Antibody variants against an ArsR-type helix-turn-helix protein

How does an antibody grip a surface where oily side chains sit among charged ones? Covering nonpolar groups is favorable, but stripping water from a charge or backbone amide is costly unless a partner replaces it. This is the problem posed by the target, an HTH ArsR-type domain-containing protein from the Terrabacteria group.

Target sequence: MLNDNLFEVLAEPNRRTILDYLRVKECTVGEMVDLMQLSQPGVSKHLRILREAGLVSLRKEAQRHVYSLNAKPLEEIHDWLMPYRQFWTNKLDHLERLLDEDETP

Starting antibody Fv: VH: QVQLVQSGAEVKKPGASVKVSCKASGYNFKFYIMNWMRQAPGQGLEWMGWIIALYNSTKYADKFQGRVTFTLDTSISTAYMELSRLRSDDTAVYYCARGAENWDPGDYWGQGTLVTVSS VL: DVVMTQSPLSLPVTLGQPASISCRSSQSLLSKNVNDRLHWYLQKPGQSPQLLIYKISNRASGVPDRFSGSGSGTDFTLKISRVEAEDVGVYYCMQDSWTGSTFGQGTKLEIK

The two are predicted to dock like this:
Amino acid sequence: MLNDNLFEVLAEPNRRTILDYLRVKECTVGEMVDLMQLSQPGVSKHLRILREAGLVSLRKEAQRHVYSLNAKPLEEIHDWLMPYRQFWTNKLDHLERLLDEDETP
Amino acid sequence: QVQLVQSGAEVKKPGASVKVSCKASGYNFKFYIMNWMRQAPGQGLEWMGWIIALYNSTKYADKFQGRVTFTLDTSISTAYMELSRLRSDDTAVYYCARGAENWDPGDYWGQGTLVTVSS
Amino acid sequence: DVVMTQSPLSLPVTLGQPASISCRSSQSLLSKNVNDRLHWYLQKPGQSPQLLIYKISNRASGVPDRFSGSGSGTDFTLKISRVEAEDVGVYYCMQDSWTGSTFGQGTKLEIK
């Protein structure tokens, strides 16, 4: 089920960048501040918005707050986008994908 | 199938630069972090840094800051590592690697590139 | 800088017997908020390193269940329940962080 607020949350470039870093590995607020070139209050606000939208999870370890990606809501966006893929596929791209599928394990 | 194929061995004199290439295939190159490591003869592994194409973002290990530069050419899915002002103790096998990410634990290393620095 | 210290550096083992490799960090990985970012690699002779264990205890794809990892804080252990000939090589622990990654010195496992 597509979350009505999800597109508004993802419209912000900084929040998308945060998600892309968390895709690689989990992150504390301090690490994210170093990666983002933003103030700590700014990063903390983005992380709160992402957590409230269900896109990140918070885990407390030894007095540290560790954020990780929760990709479940993104699956809903992916499923919504899949029917649109046909509109930008052409015959050469389609043929190329069929040939590549023959080569995959 | 994910593959990382590196350029061939090089011999350099002290003070020169070397540029090692790492051509990726089998995945969407733009969206993954690329790491560089090296291994001096008979020694352990040493991390040099990472680069992410999507944000043109790099991190270099302090030891190499100022001497190493990572670049990418996404049109040919190739990463480059350039090390300048070479010294004899830069003699090593250099590796590129797409390491395990949080959501994708796949781990892939290039075959290594021997760089020899000698007078 | 986080220093990773492995023990032993040389590990001769009789075929079929268990083996254990220790990895100790100079700083608590809990206090660095990277505790779950401790990995183990194997470099077989003449090959590039390959991932064995990620995030302390998870086996990488294709890794036999005779390999296991454990630990927390400063102390981490890789265990092989029954060593086979294909297990020969150099084992590395690695702590993995956004600000920098550090390998142990390596442990050379040999069949005696």

None of these antibodies has been made or assayed; their structures and binding effects are all computed. HC and LC denote the binder's heavy and light chains, and numbering is sequential along each chain.

At the start, the HC loops lie against helical target residues, including Asp20, Tyr21, Arg23 and Val24. The LC covers the target loop from Lys25 to Thr28 and its neighbors. The starting design is the first lead.

1. For predicted binding, editing LC asparagine 33 to histidine and LC aspartate 36 to glutamate is detrimental. In the current lead, these CDR-L1 residues both touch the target: Asn33 rests against target Thr28 and Arg64, while Asp36 pairs with target Arg59. The variant has no reliable pose, so its contacts cannot explain the decline.

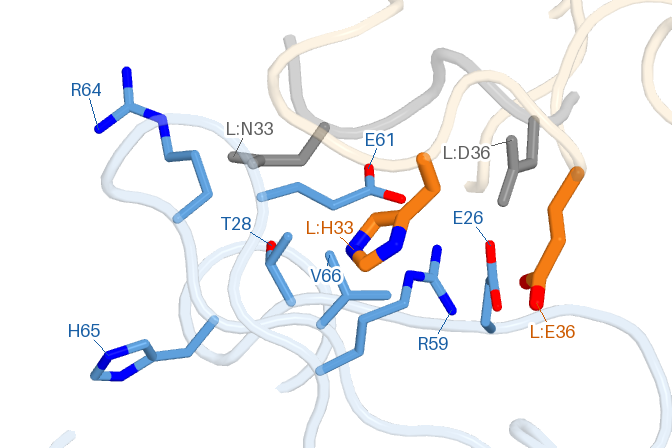
LC asparagine 33 to histidine and aspartate 36 to glutamate, with old side chains gray, new ones orange, and target residues, including Thr28, Arg59 and Arg64, blue. These views use one predicted model apiece and draw its polar contacts as dashes; some don't hold up in repeat predictions, and the text doesn't count them.

2. According to the structural model, editing HC phenylalanine 31 to tyrosine and HC isoleucine 52 to valine decreases binding. HC Phe31 hydrogen-bonds through its backbone to target Arg23, and HC Ile52 leans on target Tyr21. The shorter valine may cover that ring less well, but the variant's placement is uncertain.

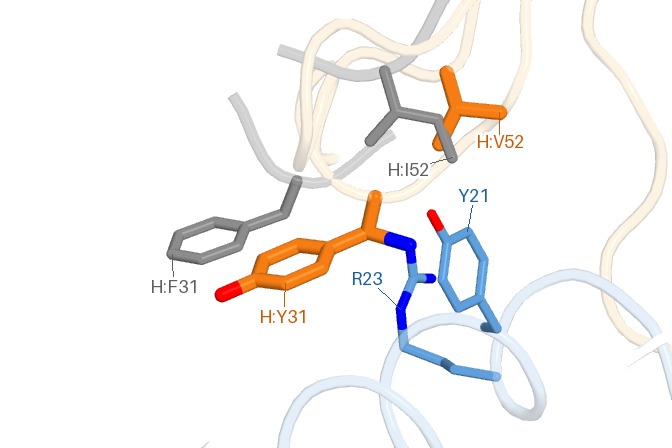
HC phenylalanine 31 to tyrosine and isoleucine 52 to valine, beside target Tyr21 and Arg23.

3. Editing HC leucine 54 to aspartate and HC asparagine 102 to proline appears to impair predicted binding. HC Leu54 grazes target Asp20, and HC Asn102 bonds backbone to backbone with target Arg23 and Val24. No dependable pose emerges, though aspartate could repel target Asp20, and proline lacks a backbone NH to donate.

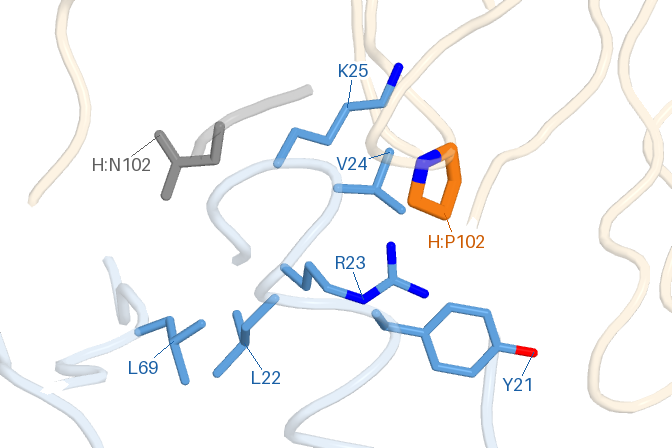
HC asparagine 102 to proline, near target Arg23 and Val24.

4. The binder is changed by HC tryptophan 50 to glutamate, HC glutamate 101 to threonine and LC asparagine 33 to tyrosine. What follows is a predicted impairment. The edits put at risk the contact of HC Trp50 with target Leu35 and the salt bridge from HC Glu101 to target Arg23. The new contacts are unresolved.

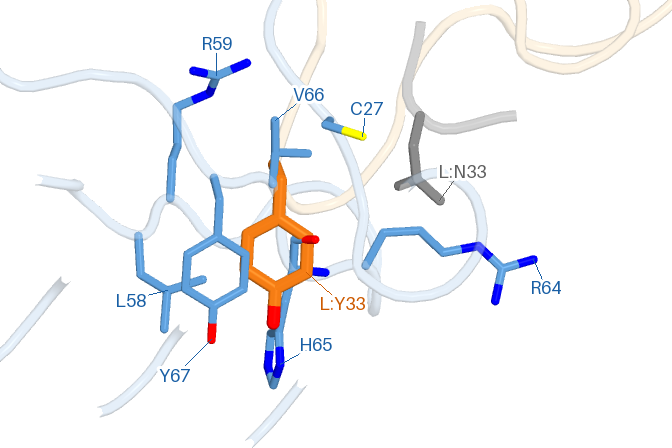
LC asparagine 33 to tyrosine, near target Arg59 and Arg64.

5. Set HC serine 57 to leucine, HC tryptophan 103 to tyrosine and LC threonine 99 to arginine against the current lead: the variant is predicted to bind more weakly. The serine and threonine only brush the target, whereas HC Trp103 lies against target Arg23. A smaller ring might cover it less well, but there is no trustworthy pose to check.

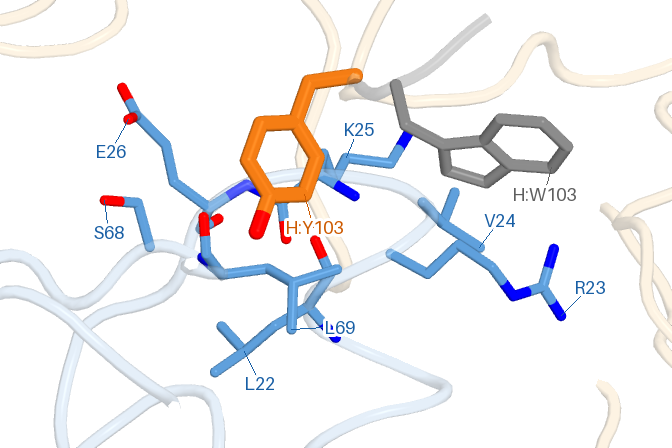
HC tryptophan 103 to tyrosine, near target Leu22, Arg23 and Val24.

6. The variant with LC valine 34 to tryptophan and LC arginine 37 to lysine looks like a better binder in the model. LC Val34 scarcely reached target Glu31, whereas Trp34 settles against target Arg59. LC Lys37 keeps the salt bridge to target Glu31 but loses a hydrogen bond to the target Glu26 backbone. The pose also shifts, and HC Asn102 now presses on target Val24, so credit is hard to assign. Both edits enter the current lead.

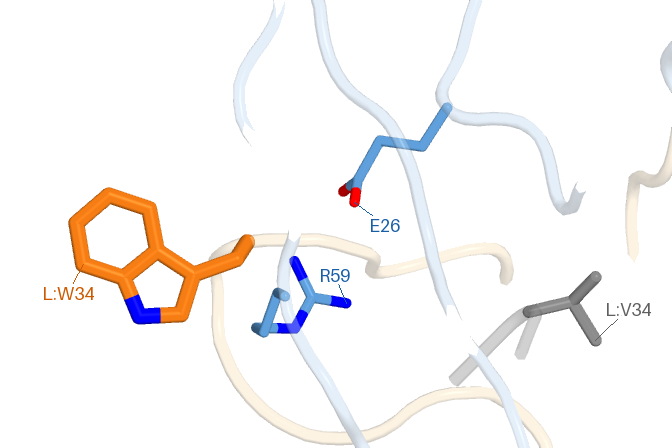
LC valine 34 to tryptophan, with target Glu26 and Arg59.

7. For predicted binding, editing LC leucine 30 to glutamate, tryptophan 34 to glutamate and tryptophan 98 to phenylalanine is strongly detrimental. LC Leu30 and Trp34 lie against target Arg64 and Arg59, respectively, while LC Trp98 in CDR-L3 nestles among target Tyr21, Val24, Lys25, Cys27, Glu31 and Leu35. Lost nonpolar surface is a plausible cause, although the variant cannot be placed reliably.

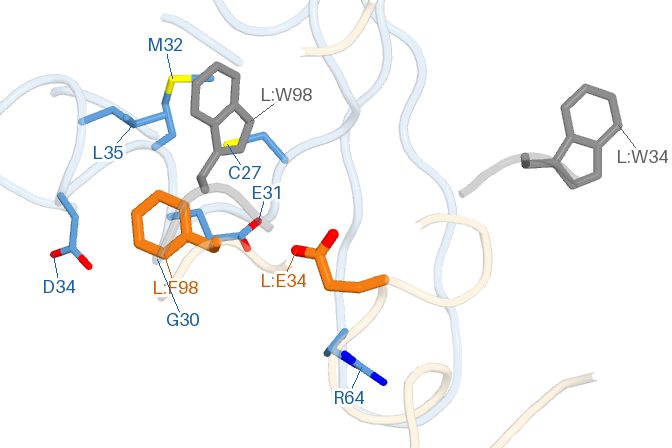
LC tryptophan 98 to phenylalanine and tryptophan 34 to glutamate, with target Cys27, Glu31, Leu35 and Arg64.

8. According to the structural model, LC lysine 37 to tyrosine greatly increases binding. The salt bridge to target Glu31 disappears, but the tyrosine lies along target Lys25 and hydrogen-bonds to the target Glu26 backbone. A lysine's long hydrocarbon stem makes a good surface for a ring, and this packing, with a satisfied backbone group, probably outweighs the ion pair. The edit is carried forward.

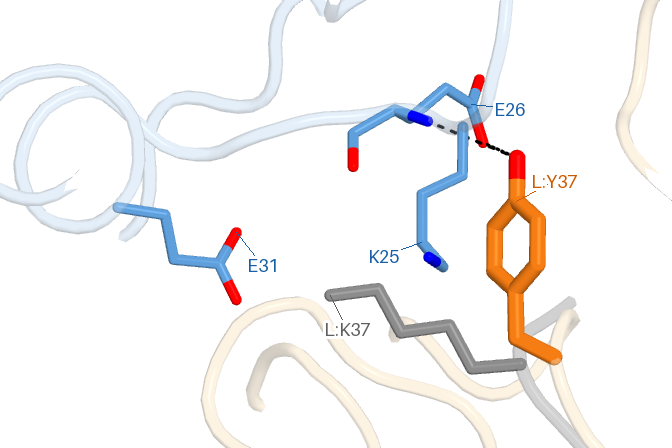
LC lysine 37 to tyrosine, with target Lys25, Glu26 and Glu31.

9. Editing HC tryptophan 103 to proline and HC proline 105 to glutamate appears to impair predicted binding severely. HC Trp103 offered target Arg23 both packing and a backbone hydrogen bond, and proline offers neither. Position 105 has no lasting contact either way. HC Asn102 also lets go of target Val24, suggesting a wider disturbance of CDR-H3.

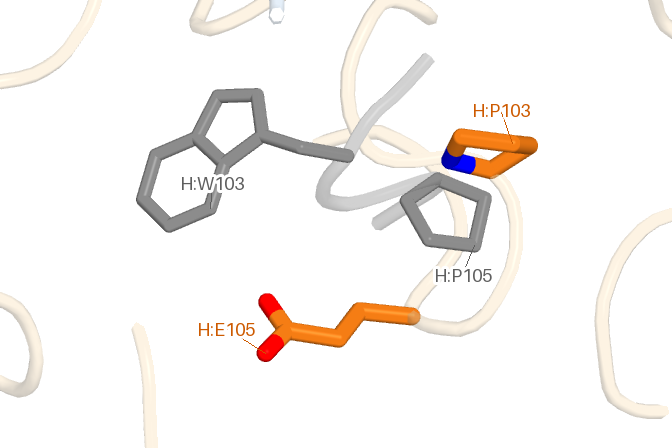
HC tryptophan 103 to proline and proline 105 to glutamate, with no target residue near enough to draw.

10. The binder is changed by HC isoleucine 52 to leucine, HC glutamate 101 to alanine and LC serine 31 to arginine. A large predicted impairment follows. HC Leu52 still meets target Tyr21, and LC Arg31 only skims target Arg64. However, HC positions 101 and 102 both lose their packing against target Val24, which may outweigh contacts gained elsewhere.

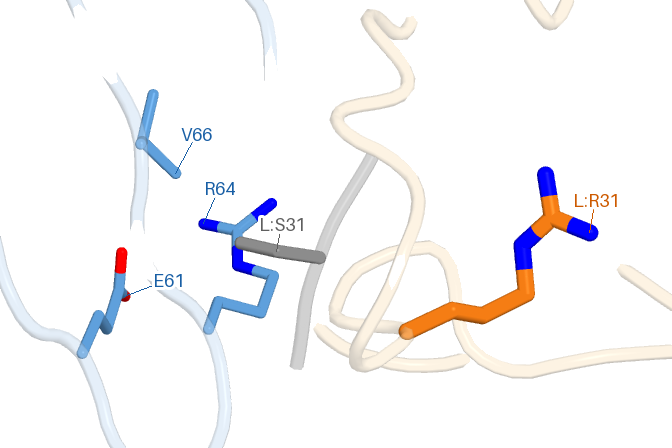
LC serine 31 to arginine, with target Glu61, Arg64 and Val66.

11. Compare LC tryptophan 34 to valine plus LC tryptophan 98 to tyrosine with the current lead: the variant is predicted to bind far more weakly. LC Trp34 touches target Arg59, and LC Trp98 now supplements its broad packing with a hydrogen bond to the target Glu26 backbone. Tyrosine may not reproduce that fit, though the variant's pose is uncertain.

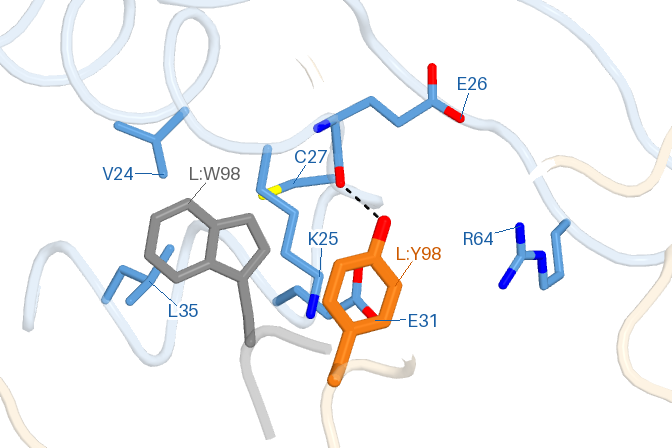
LC tryptophan 98 to tyrosine, among target Val24, Lys25, Glu26 and Leu35.

12. The variant with HC serine 57 to valine, LC tryptophan 34 to valine and LC aspartate 36 to threonine looks like a better binder in the model. HC Val57 only grazes the target, and neither new LC residue holds a steady contact. Threonine does remove a negative charge near target Glu26, which LC Asn35 now touches and hydrogen-bonds, so relief of repulsion may contribute. All three edits are kept. That valine is tolerated here points to LC position 98 as the likelier problem in variant 11.

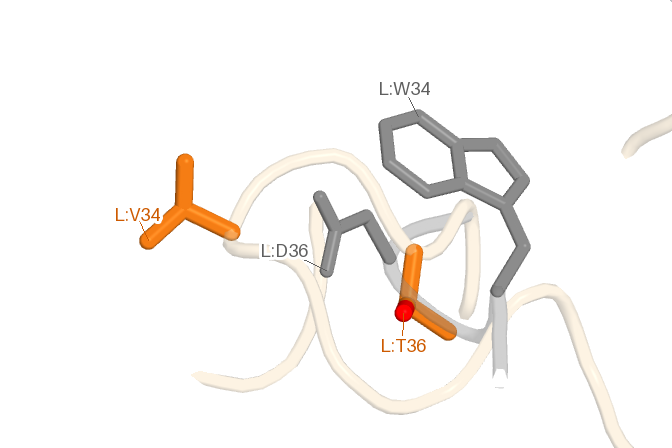
LC tryptophan 34 to valine and aspartate 36 to threonine, with no target residue within drawing range.

13. According to the structural model, editing HC isoleucine 52 to phenylalanine and HC tyrosine 55 to leucine increases binding. HC Phe52 reaches target Val24 as well as Tyr21. HC Leu55 gives up a hydrogen bond to target Asp20 but still covers target Thr17, Asp20 and Tyr21, and HC Leu54 now rests on that aspartate. CDR-H2 seems to fit the helix more closely, and both edits join the current lead.

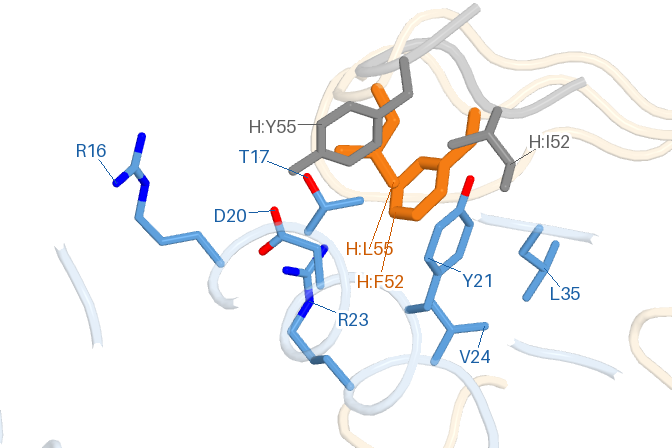
HC tyrosine 55 to leucine and isoleucine 52 to phenylalanine, with target Thr17, Asp20, Tyr21 and Val24.

14. For predicted binding, editing HC tryptophan 103 to glutamine, LC asparagine 33 to lysine and LC serine 97 to aspartate is strongly detrimental. Both LC positions keep their backbone hydrogen bonds, but Asp97 brings a like charge near target Glu31. Meanwhile, HC Gln103 loses hold of target Arg23. Either effect could account for the drop.

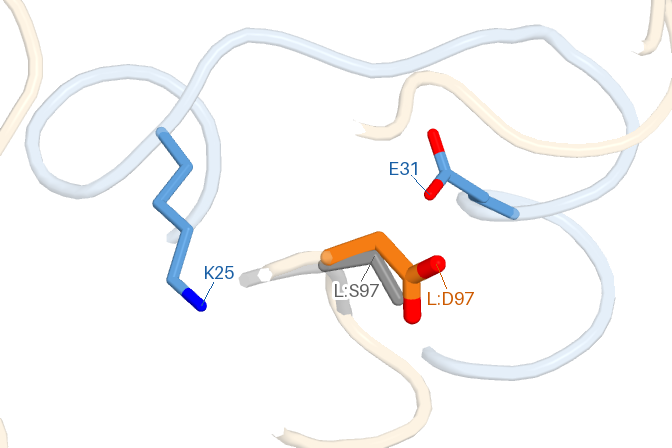
LC serine 97 to aspartate, with target Lys25 and Glu31.

15. Editing HC phenylalanine 31 to tryptophan, HC glutamate 101 to tyrosine and LC aspartate 96 to glutamate appears to impair predicted binding sharply. Each position retains its contacts, including the LC salt bridge to target Lys25. Elsewhere, HC Asn102 releases target Val24 and LC Tyr37 loses its bond to target Glu26, perhaps because the larger side chains displace their neighbors.

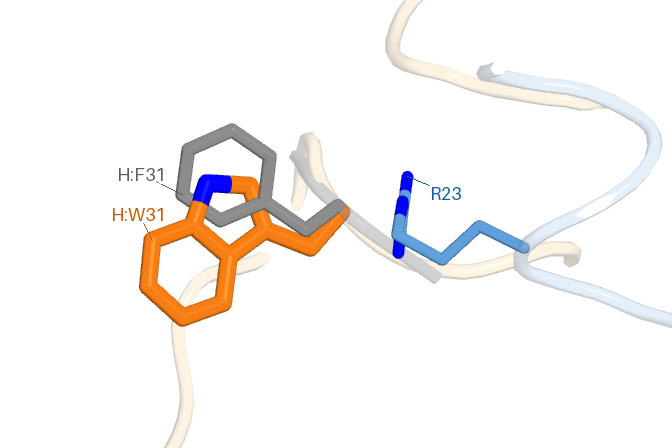
HC phenylalanine 31 to tryptophan, beside target Arg23.

16. The binder is changed by LC asparagine 35 to threonine and LC tryptophan 98 to phenylalanine. The computed result is a large impairment. LC Thr35 loses the hydrogen bonds to target Arg64 and the target Glu26 backbone. LC Phe98, lacking the indole NH, also loses its bond to that backbone and no longer reaches target Glu31. Much packing survives, which suggests that these polar links matter.

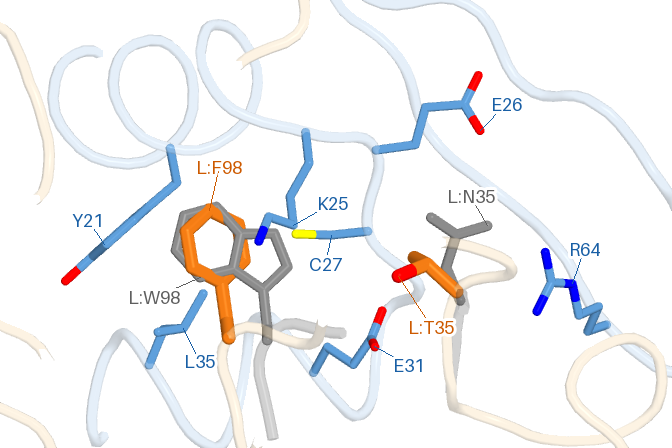
LC tryptophan 98 to phenylalanine and asparagine 35 to threonine, with target Glu26, Glu31 and Arg64.

17. Set HC asparagine 102 to tyrosine and HC tryptophan 103 to aspartate against the current lead: the variant is expected to bind far more weakly. HC Tyr102 leaves target Val24 and bonds instead to the target Arg23 backbone. HC Asp103 makes no steady contact, despite being opposite in charge to that arginine. A regained salt bridge from HC Glu101 to target Arg23 apparently cannot compensate.

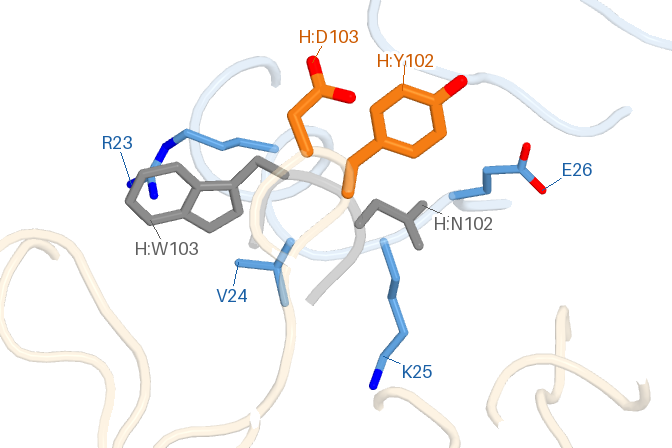
HC asparagine 102 to tyrosine and tryptophan 103 to aspartate, with target Arg23 and Val24.

18. The variant with HC leucine 55 to histidine, LC asparagine 35 to valine and LC tryptophan 98 to leucine looks like a much worse binder in the model. HC His55 hydrogen-bonds to target Asp20 but leaves target Tyr21. LC Leu98 reaches only target Lys25 and Leu35, and both LC positions lose their bonds to the target Glu26 backbone. These losses probably dominate.

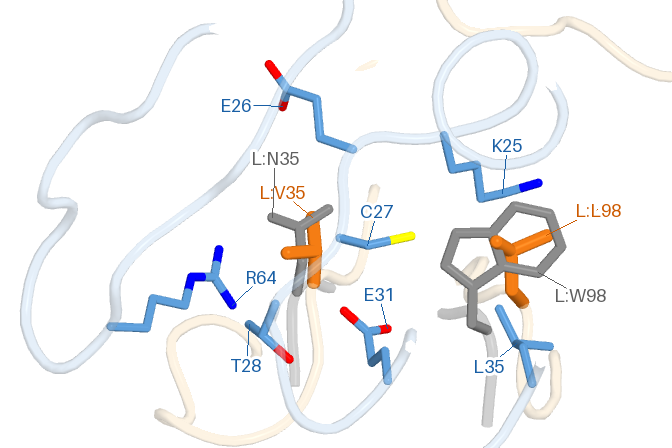
LC tryptophan 98 to leucine and asparagine 35 to valine, with target Lys25, Glu26, Cys27 and Leu35.

The best design overall is variant 13, predicted to bind far better than the start. It differs from the start by HC Phe52, Leu55 and Val57 and LC Thr36 and Tyr37.

Final sequence: VH: QVQLVQSGAEVKKPGASVKVSCKASGYNFKFYIMNWMRQAPGQGLEWMGWIFALLNVTKYADKFQGRVTFTLDTSISTAYMELSRLRSDDTAVYYCARGAENWDPGDYWGQGTLVTVSS VL: DVVMTQSPLSLPVTLGQPASISCRSSQSLLSKNVNTYLHWYLQKPGQSPQLLIYKISNRASGVPDRFSGSGSGTDFTLKISRVEAEDVGVYYCMQDSWTGSTFGQGTKLEIK

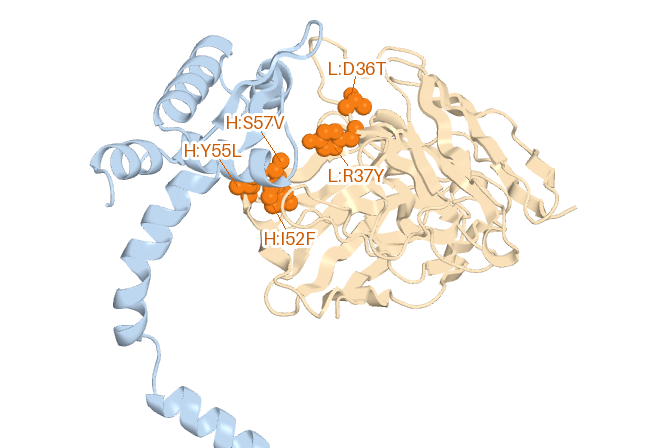
The whole final complex, with the target pale blue, the binder pale orange and side chains that differ from the start as orange spheres.

At the target's Lys25 and Glu26, the predictions favor side chains that pack closely while hydrogen-bonding to the backbone: LC Tyr37, Trp98 and Asn35, with LC Asp96 pairing with the lysine. Only Tyr37 is supported by a lone edit; the other preferences are inferred from contacts and combined edits.

Along the target helix, the predictions favor nonpolar cover from HC Phe52 and Leu55, with a CDR-H3 that keeps Glu101 and Asn102 against target Val24 and Trp103 against target Arg23. They disfavor smaller replacements for LC Trp98 or HC Trp103, proline at HC 102 or 103, and acidic side chains close to target Glu26 or Glu31. Salt bridges appear less valuable here than snug packing with the target's backbone hydrogen bonds satisfied.